Client: The target is a bacterial methyltransferase type 11 domain-containing protein: MIFLNRLKRYLSNSLPDNLRARIRFRIVKYVKVRTSFFQQVRLKFNIGSAGVNKNFEWYPTDKKSLDITKENDWQKVLSSLRLDNIVAEHVWEHLNQSETELANANCFKYLKKGGILRIAVPDAYNPNKDYTESVKPGGTGKGAMSHKIFYNYRTIIEGLQKAGFIVKLLEYWDEYGQFHFIDWTNENGFIERSRRYDPRNKKGSLEYTSLIVDAIKP

The starting minibinder is: MTDAERYRRMARIFREVQREFRRARDADVASTSDEGVRRLVREIYREVIIDAQLQERIALHALAKAE

Structure prediction before any mutation:
């Protein structure tokens, strides 16, 4: 626990003995209470950019509360707690390569064994030209000016596998312009920008899709 | 005890711990005139209070899910 290691360093340095003993006793009591609590909690995090959160039962985060690239933020929020689920809808495309590697490694570390990271990002293999111009890095769509990586199914698998995940594809376009999907459930996270749930697809066309994957910690 | 009752109790415990740490911080700061020691005591208690606040928020979130 980084939190306890920092406190141990403070307590060993410049405190009078009686004061150090009192503070140490209170901290030991607190750690016992904290340990008892985390054994009883199932934890599901929604990593979002803020705004409307359709994963209403999930703990919402933003960059101010949890910068996913900074392990110290994960330690401050979770300490020894581990997550059952993480969902991130349209977050990873805003990370550069080194930031993505950090985020993947942190998600892997802070998930339980068998825990699932569900990611949705723009799909570079979507054959719709209006879509591609909207979402590509520097594209015309909302937020595309901050997009840094335009993923396809192979590149997102490669990055997640490098972090140790087993990857299951939920929705994706292949390099031949064919769309693939399964009927995933909301249990591991709701993705609004998806085949079934994006309002733009109500007419039976795939007007908007995401590349959606489950990354499973073995 | 139901999961909701458990999480509600834990949230109350972490809130009470925060109050206890604030009182303890103030008492320990008052117990010394050494300004370097006072700063260090405040820093230590700030770290544990922030952690207890985070645990309270997690317990309240778990309570909302259980209901």
């Amino acid at each position: 626990m980084i939190f306890l290691n920092r406190l141990k360093r403070y307590l060993s340095n410049s405190l009078p003995d009686n004061l150090r003993a009192r503070i140490r006793f209170r901290i030991v009591k607190y750690v016992k209470v904290r340990t008892s609590f985390f054994q009883q909690v199932r934890l599901k995090f929604n990593i979002g950019s803020a705004g409307v959160n359709k994963n209403f039962e999930w703990y919402p985060t933003d960059k101010k509360s949890l910068d996913i690239t900074k392990e110290n933020d994960w330690q401050k929020v979770l300490s020894s707690l581990r997550l059952d689920n993480i969902v991130a809808e349209h977050v990873w495309e805003h990370l550069n390569q080194s930031e993505t590697e950090l985020a993947n490694a942190n998600c892997f570390k802070y998930l339980k064994k068998g825990g699932i990271l569900r990611i949705a990002v723009p799909d570079a293999y979507n054959p719709n030209k209006d879509y591609t111009e909207s979402v590509k890095p520097g594209g015309t769509g909302k937020g595309a000016m901050s997009h840094k990586i335009f993923y396809n199914y192979r590149t997102i698998i490669e990055g997640l596998q490098k972090a140790g995940f087993i990857v299951k594809l939920l929705e994706y376009w292949d390099e031949y312009g064919q769309f693939h999907f399964i009927d995933w459930t909301n249990e591991n996270g709701f993705i609004e920008r998806s085949r079934r749930y994006d309002p733009r697809n109500k007419k039976g066309s795939l007007e908007y899709t995401s590349l959606i994957v489950d990354a499973i910690k073995p | 005890m139901t999961d909701a009752e458990r999480y509600r109790r834990m949230a109350r415990i972490f809130r009470e711990v925060q109050r206890e740490f604030r009182r303890a911080r103030d008492a320990d700061v008052a117990s010394t005139s050494d300004e370097g020691v006072r700063r260090l005591v405040r820093e230590i208690y700030r770290e544990v209070i922030i952690d207890a606040q985070l645990q309270e928020r997690i317990a309240l979130h778990a309570l909302a899910k259980a209901e």

Consultant: Every structure and outcome here is computed, and none is measured.

Client: Would you expect Val17Gln with Ile44Leu to help this binder engage the target?

Consultant: Yes, it should help. On the binder's second helix, Ile44 meets only target Tyr10, while leucine also reaches Leu11, Ile23 and Ile27, plausibly fitting that hydrophobic patch better. Gln17, on the first helix, keeps valine's contact with target Tyr30. This mutant becomes the template, the design we build on.

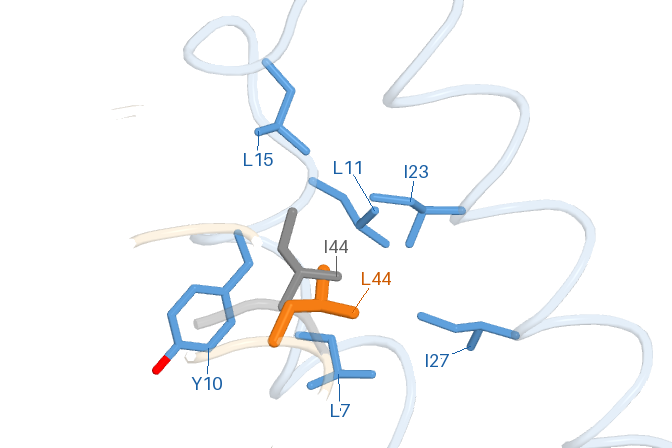
Ile44Leu near target Tyr10, Leu11, Ile23 and Ile27, with the old side chain gray, the new orange and the target blue. Dashes in these pictures mark polar contacts in a single prediction; the discussion ignores those that don't recur across predictions.

Client: If the template acquires Phe21Lys, Leu40Phe and Glu47Met, which way does binding move?

Consultant: Sharply downward, most likely. No reliable complex emerges, so I can only say what is given up: Phe21 against target Tyr30, Leu40 against target Leu15, and Glu47's salt bridge to target Arg6, which uncharged methionine cannot make.

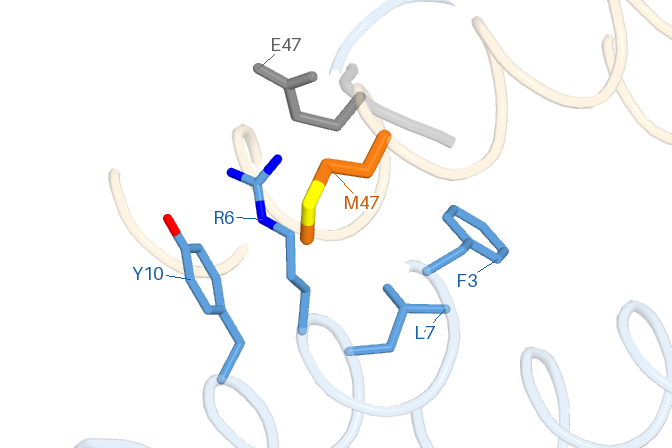
Glu47Met near target Arg6 and Leu7.

Client: Suppose someone swaps in Ala24Leu, Leu44Arg and Asp51Lys. Is that an upgrade?

Consultant: No, a large predicted downgrade, with no dependable placement. Ala24 normally sits against target Arg26. Arg44 would bring charge into the hydrophobic patch, and Lys51 would put a positive charge where aspartate pairs with target Arg34. Either could be costly.

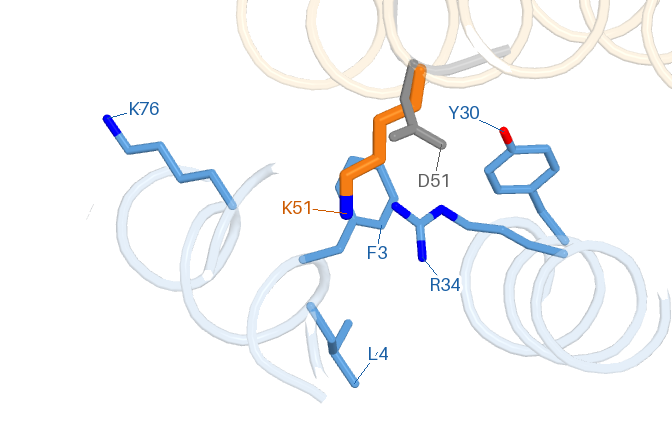
Asp51Lys near target Tyr30 and Arg34, with the mutant laid onto the template's pose.

Client: Briefly: Asp28Arg, Leu44Ala and Asp51Glu, and binding?

Consultant: Severely impaired, in the prediction, and the pose is again uncertain. Asp28 pairs with target Arg22 and Arg26, which should repel arginine. Ala44 gives up most of leucine's bulk. Glu51 keeps its charge and cannot be judged separately.

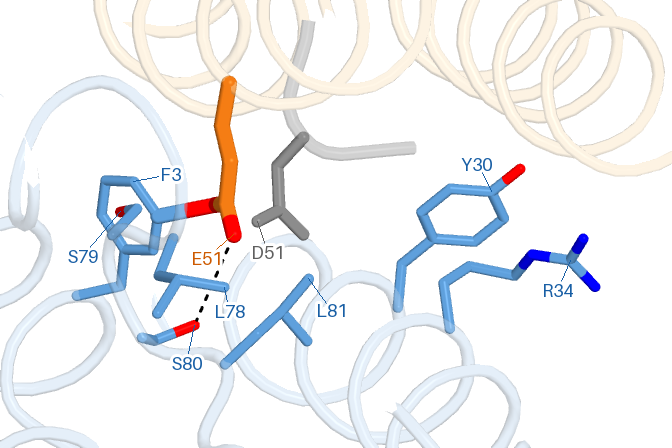
Asp51Glu near target Tyr30 and Arg34.

Client: True or false: relative to the template, Ala52Leu, Leu54Asn and Gln55Met would favor binding.

Consultant: True, as modelled, and this is the new template. Met55 keeps glutamine's contact with target Arg34 and adds Phe37, a natural partner for a nonpolar side chain. Leu52 stays against target Tyr30, though alanine's backbone hydrogen bond goes, and position 54 shifts from target Tyr59 to Pro60. The credit belongs to the set.

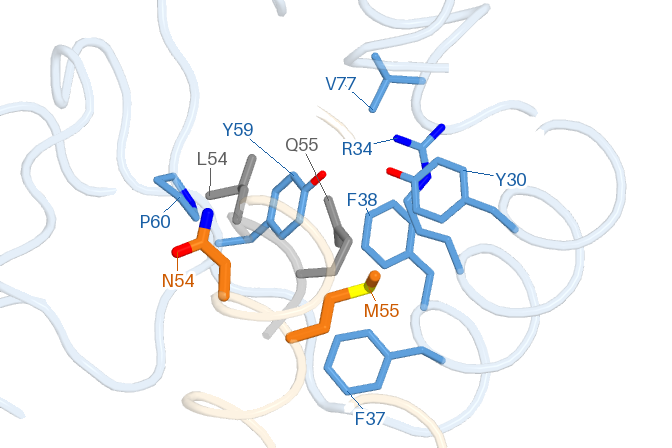
Gln55Met and Leu54Asn near target Arg34, Phe37, Tyr59 and Pro60.

Client: Would you expect Ile13Arg, Leu40Arg and His61Tyr to help?

Consultant: No, they should hinder engagement badly. Arg13 loses isoleucine's faint touch on target Val33, and Arg40 only grazes target Tyr10 and Leu15, where leucine nestles. Position 61 moves from target Phe56 and Glu57 to Trp58, Tyr59 and Pro60. Added positive charge may suit this arginine-rich face poorly.

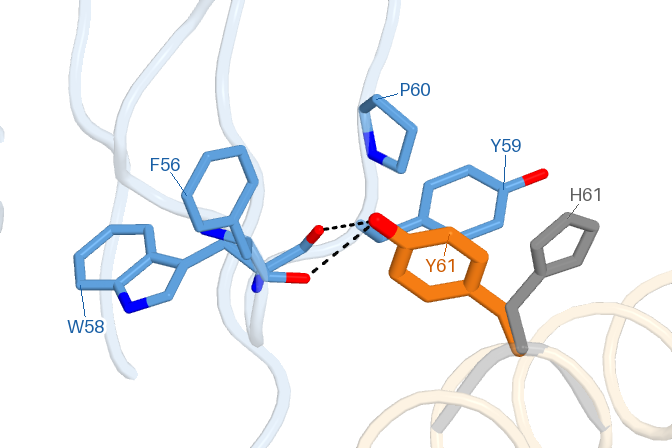
His61Tyr near target Trp58, Tyr59 and Pro60, with the old binder laid onto the new pose.

Client: Where does binding go with Val48Ile, Asn54Phe and Lys65His?

Consultant: Downward, most likely. Ile48 still meets target Tyr30, and Phe54 leaves target Pro60 for Phe45, Leu78 and Leu81. His65 contacts target Phe56 but forfeits lysine's salt bridge to Glu57. The new hydrophobic contacts apparently don't repay the losses.

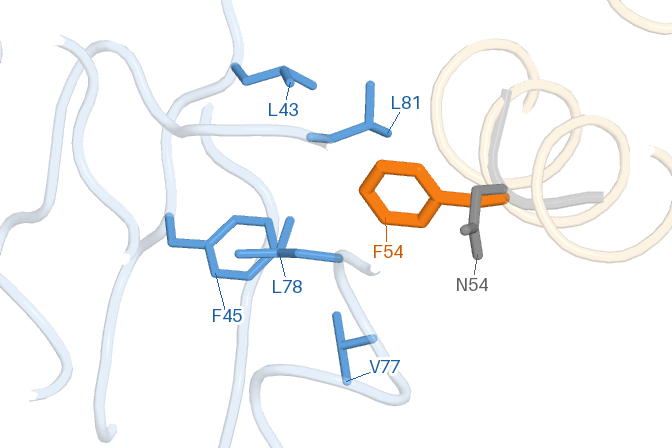
Asn54Phe near target Phe45, Leu78 and Leu81, with the old binder laid onto the new pose.

Client: Would swapping in Leu44Ile, Leu52Ala and Met55Gln be an upgrade?

Consultant: No, a predicted downgrade. All three restore starting residues. Ile44 keeps target Tyr10 but drops Leu7 and Ile23, Gln55 trades target Phe37 for Phe38, and Ala52 regains its backbone bond to target Tyr30. This supports the earlier gains without separating them.

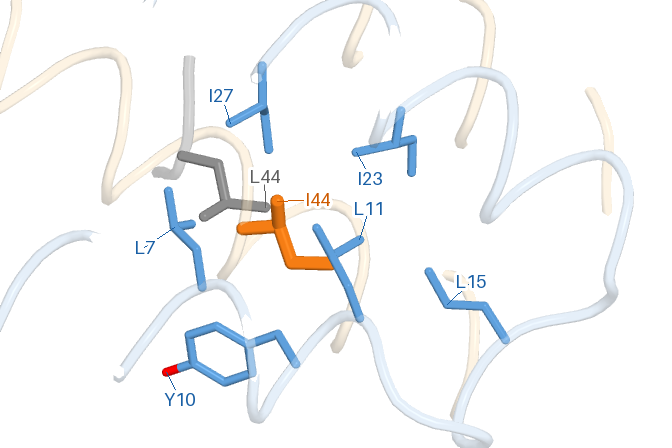
Leu44Ile near target Leu7, Tyr10 and Ile23.

Client: Briefly: Ile13Arg with His61Tyr?

Consultant: Computed binding is greatly impaired, even with Leu40 intact. Arg13 lies against target Val33, an unpromising partner for a charge, while Tyr61 meets target Tyr59 and Pro60 and bonds to Trp58's backbone. Binder Asp51 loses its hydrogen bond to target Tyr59. The contacts don't identify a culprit.

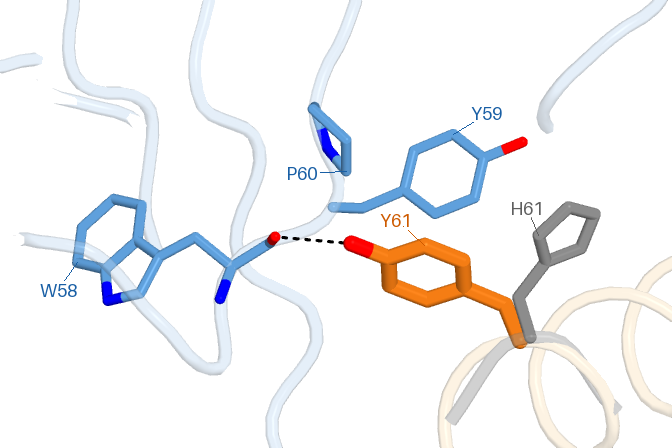
His61Tyr beside target Trp58, Tyr59 and Pro60, with the old binder laid onto the new pose.

Client: True or false: Phe21Gln with Leu40Arg would favor binding.

Consultant: False; they are predicted to disfavor it. Phe21 rests on target Arg26 and Tyr30, whereas glutamine just brushes Arg26. Arg40 exchanges packing on target Tyr10 and Leu15 for a hydrogen bond to Ser14, probably poor compensation for the lost nonpolar contact.

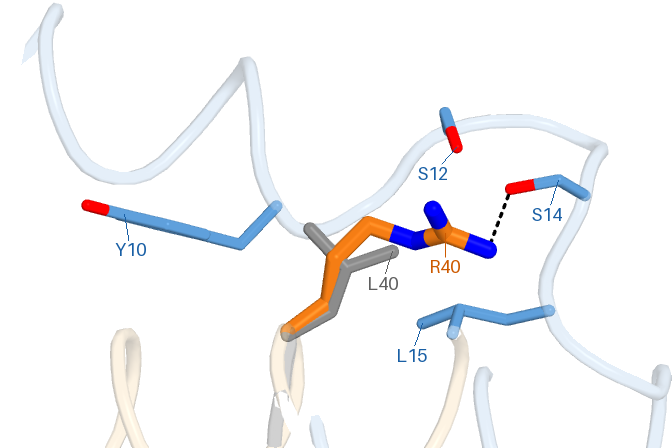
Leu40Arg near target Tyr10, Ser14 and Leu15.

Client: Would you expect Glu43Tyr with Arg57Leu to help?

Consultant: No, they should hinder engagement considerably. Tyr43 still touches target Tyr10 but lacks glutamate's hydrogen bond to it. Arg57 bonds to the backbone of target Phe56, while leucine, with no side-chain donor, finds no lasting partner.

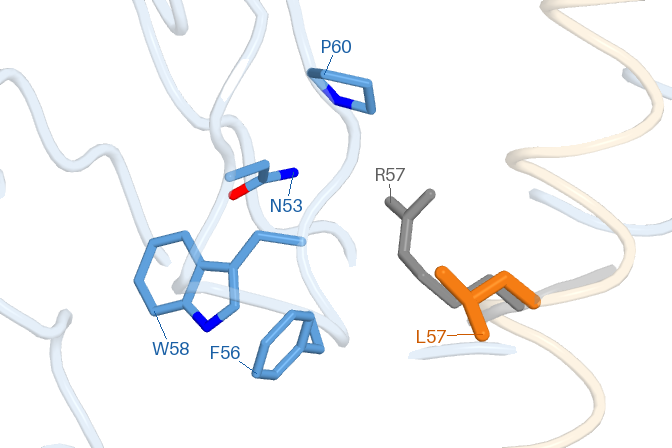
Arg57Leu near target Phe56 and Trp58.

Client: If the template acquires Tyr45Arg, Glu47Asp and Arg57Leu, which way does binding move?

Consultant: Downward, most likely. Tyr45's hydrogen bond to target Arg26 gives way to two positive charges close together, and Leu57 again loses hold. Asp47 preserves the salt bridge to target Arg6, so I suspect it least.

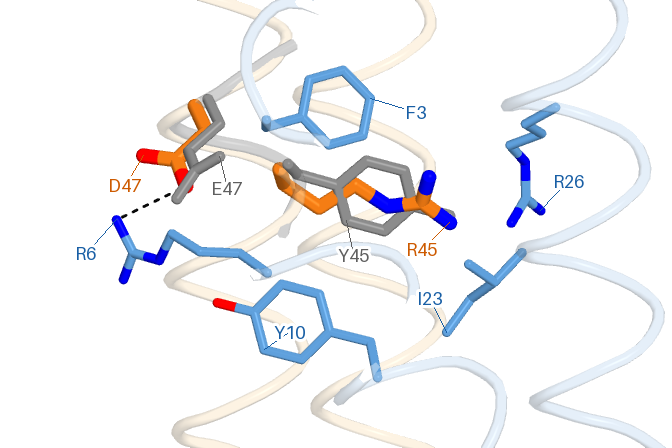
Glu47Asp and Tyr45Arg near target Arg6 and Arg26.

Client: Suppose someone swaps in Glu47Tyr and Arg57Leu. An upgrade?

Consultant: No, a steep predicted downgrade. Tyr47 hydrogen-bonds to target Arg6 and leans on Tyr10, but the salt bridge is gone. Leu57 remains unpartnered. Every mutant carrying it fares worse, though it never appears alone.

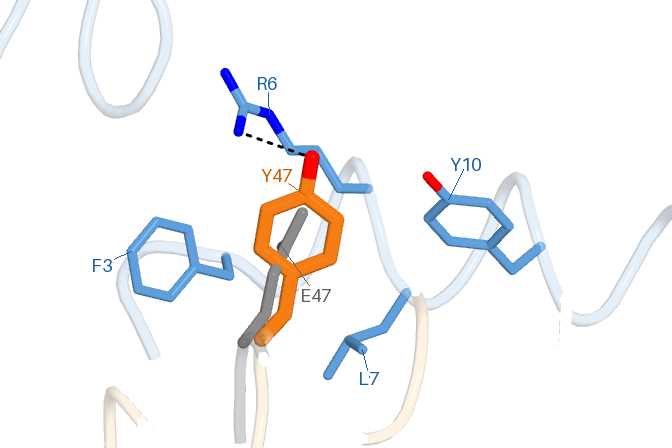
Glu47Tyr near target Arg6 and Tyr10.

Client: Briefly: Tyr7Leu, Leu44Trp and Asp51Gly?

Consultant: Predicted binding is badly impaired, with no trustworthy pose. Tyr7 only skims target Val41, so the others look likelier causes. Tryptophan may be too bulky for Leu44's patch, and Gly51 surrenders the salt bridge to target Arg34 and hydrogen bonds to Tyr30 and Tyr59.

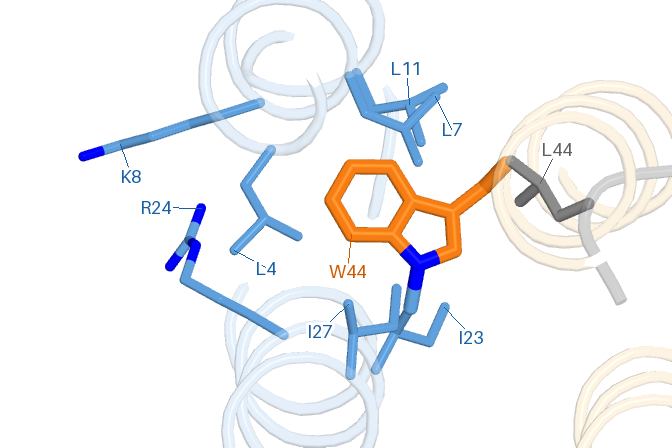
Leu44Trp near target Leu7, Leu11, Ile23 and Ile27.

Client: True or false: Phe14Tyr, Tyr45Gly and Leu52Phe would favor binding.

Consultant: False; they should strongly disfavor it. Tyr14 retains target Val33 and Phe37, and Phe52 adds Val33 to its contact with target Tyr30. Gly45 loses the hydrogen bond to target Arg26 and may also loosen the binder's second helix.

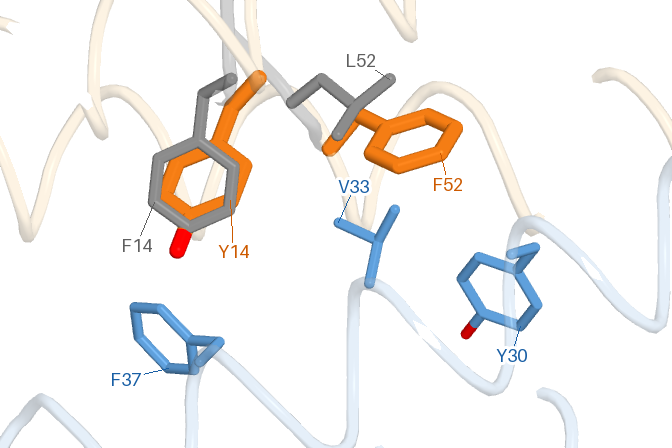
Phe14Tyr and Leu52Phe near target Tyr30, Val33 and Phe37.

Client: Would you expect Phe14Leu, Ile50Val and His61Tyr to help?

Consultant: Yes, they should help, and they enter the template. Leu14 keeps target Phe37 but releases Val33, which binder Ile13 now packs against. Val50 grazes target Ser79, where isoleucine has no stable contact. Tyr61 leaves target Phe56 and Glu57 for Tyr59 and Pro60, good surfaces for an aromatic ring. Its presence here points to Ile13Arg as the likelier liability in the earlier pairing.

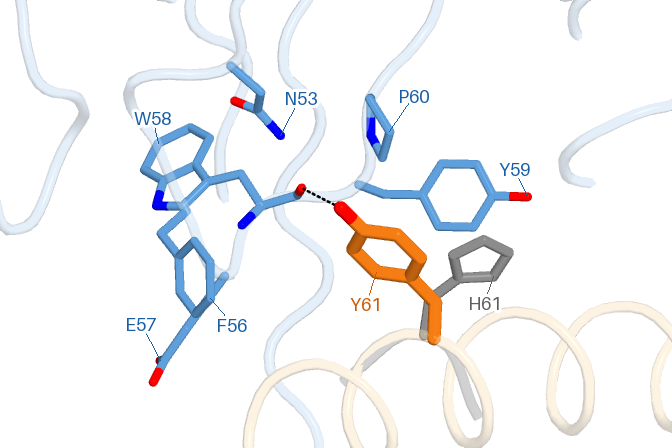
His61Tyr near target Phe56, Glu57, Tyr59 and Pro60, with the old binder laid onto the new pose.

Client: Where does binding go with Ala24Gly and Glu47Asp?

Consultant: Probably nowhere; it stays about flat, and the template stands. Gly24 retains little of alanine's contact with target Arg26. Asp47 lets go of target Tyr10 but keeps the Arg6 salt bridge, suggesting that charge matters more than length there.

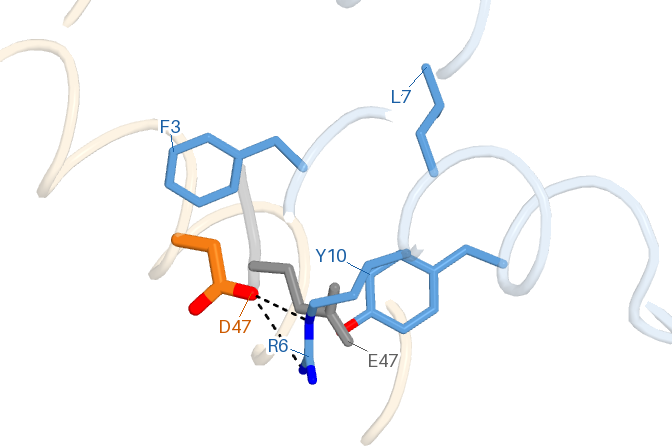
Glu47Asp near target Arg6 and Tyr10.

Client: Which design is best overall?

Consultant: The current template, predicted to bind far better than the start. It carries Phe14Leu, Val17Gln, Ile44Leu, Ile50Val, Ala52Leu, Leu54Asn, Gln55Met and His61Tyr: MTDAERYRRMARILREQQREFRRARDADVASTSDEGVRRLVRELYREVIVDLQNMERIALYALAKAE

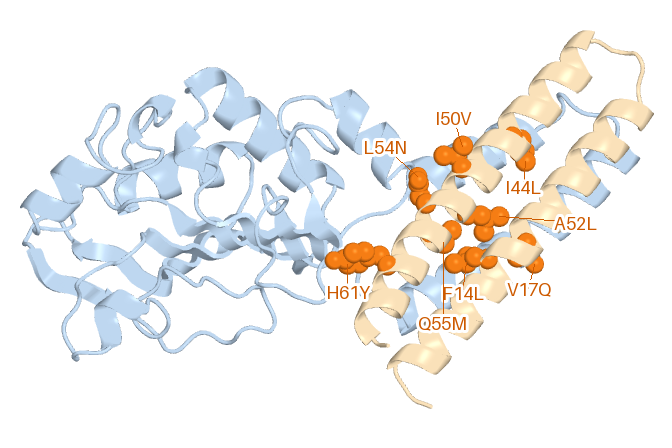
The final complex, target pale blue and binder pale orange, with side chains that differ from the start as orange spheres.

Client: So what does this target want from a binder?

Consultant: The predictions favor nonpolar packing flanked by acidic residues, though grouped substitutions make each preference an inference. On the binder, that means leucines at 40 and 44 for the patch around target Tyr10, Phe21 and Leu52 on target Tyr30, and Leu14 and Met55 on target Phe37. Acids at 28, 47 and 51 answer target Arg22 and Arg26, Arg6, and Arg34 respectively. Tyr45 hydrogen-bonds to target Arg26, Asn54 and Arg57 to the backbone around target Val77, and Tyr61 covers target Tyr59 and Pro60.

The predictions argue against new positive charges at 13, 21, 28, 40, 44, 45 or 51, a tiny or very bulky residue at 44, glycine at 45 or 51, and giving up either the acid at 47 or the arginine at 57.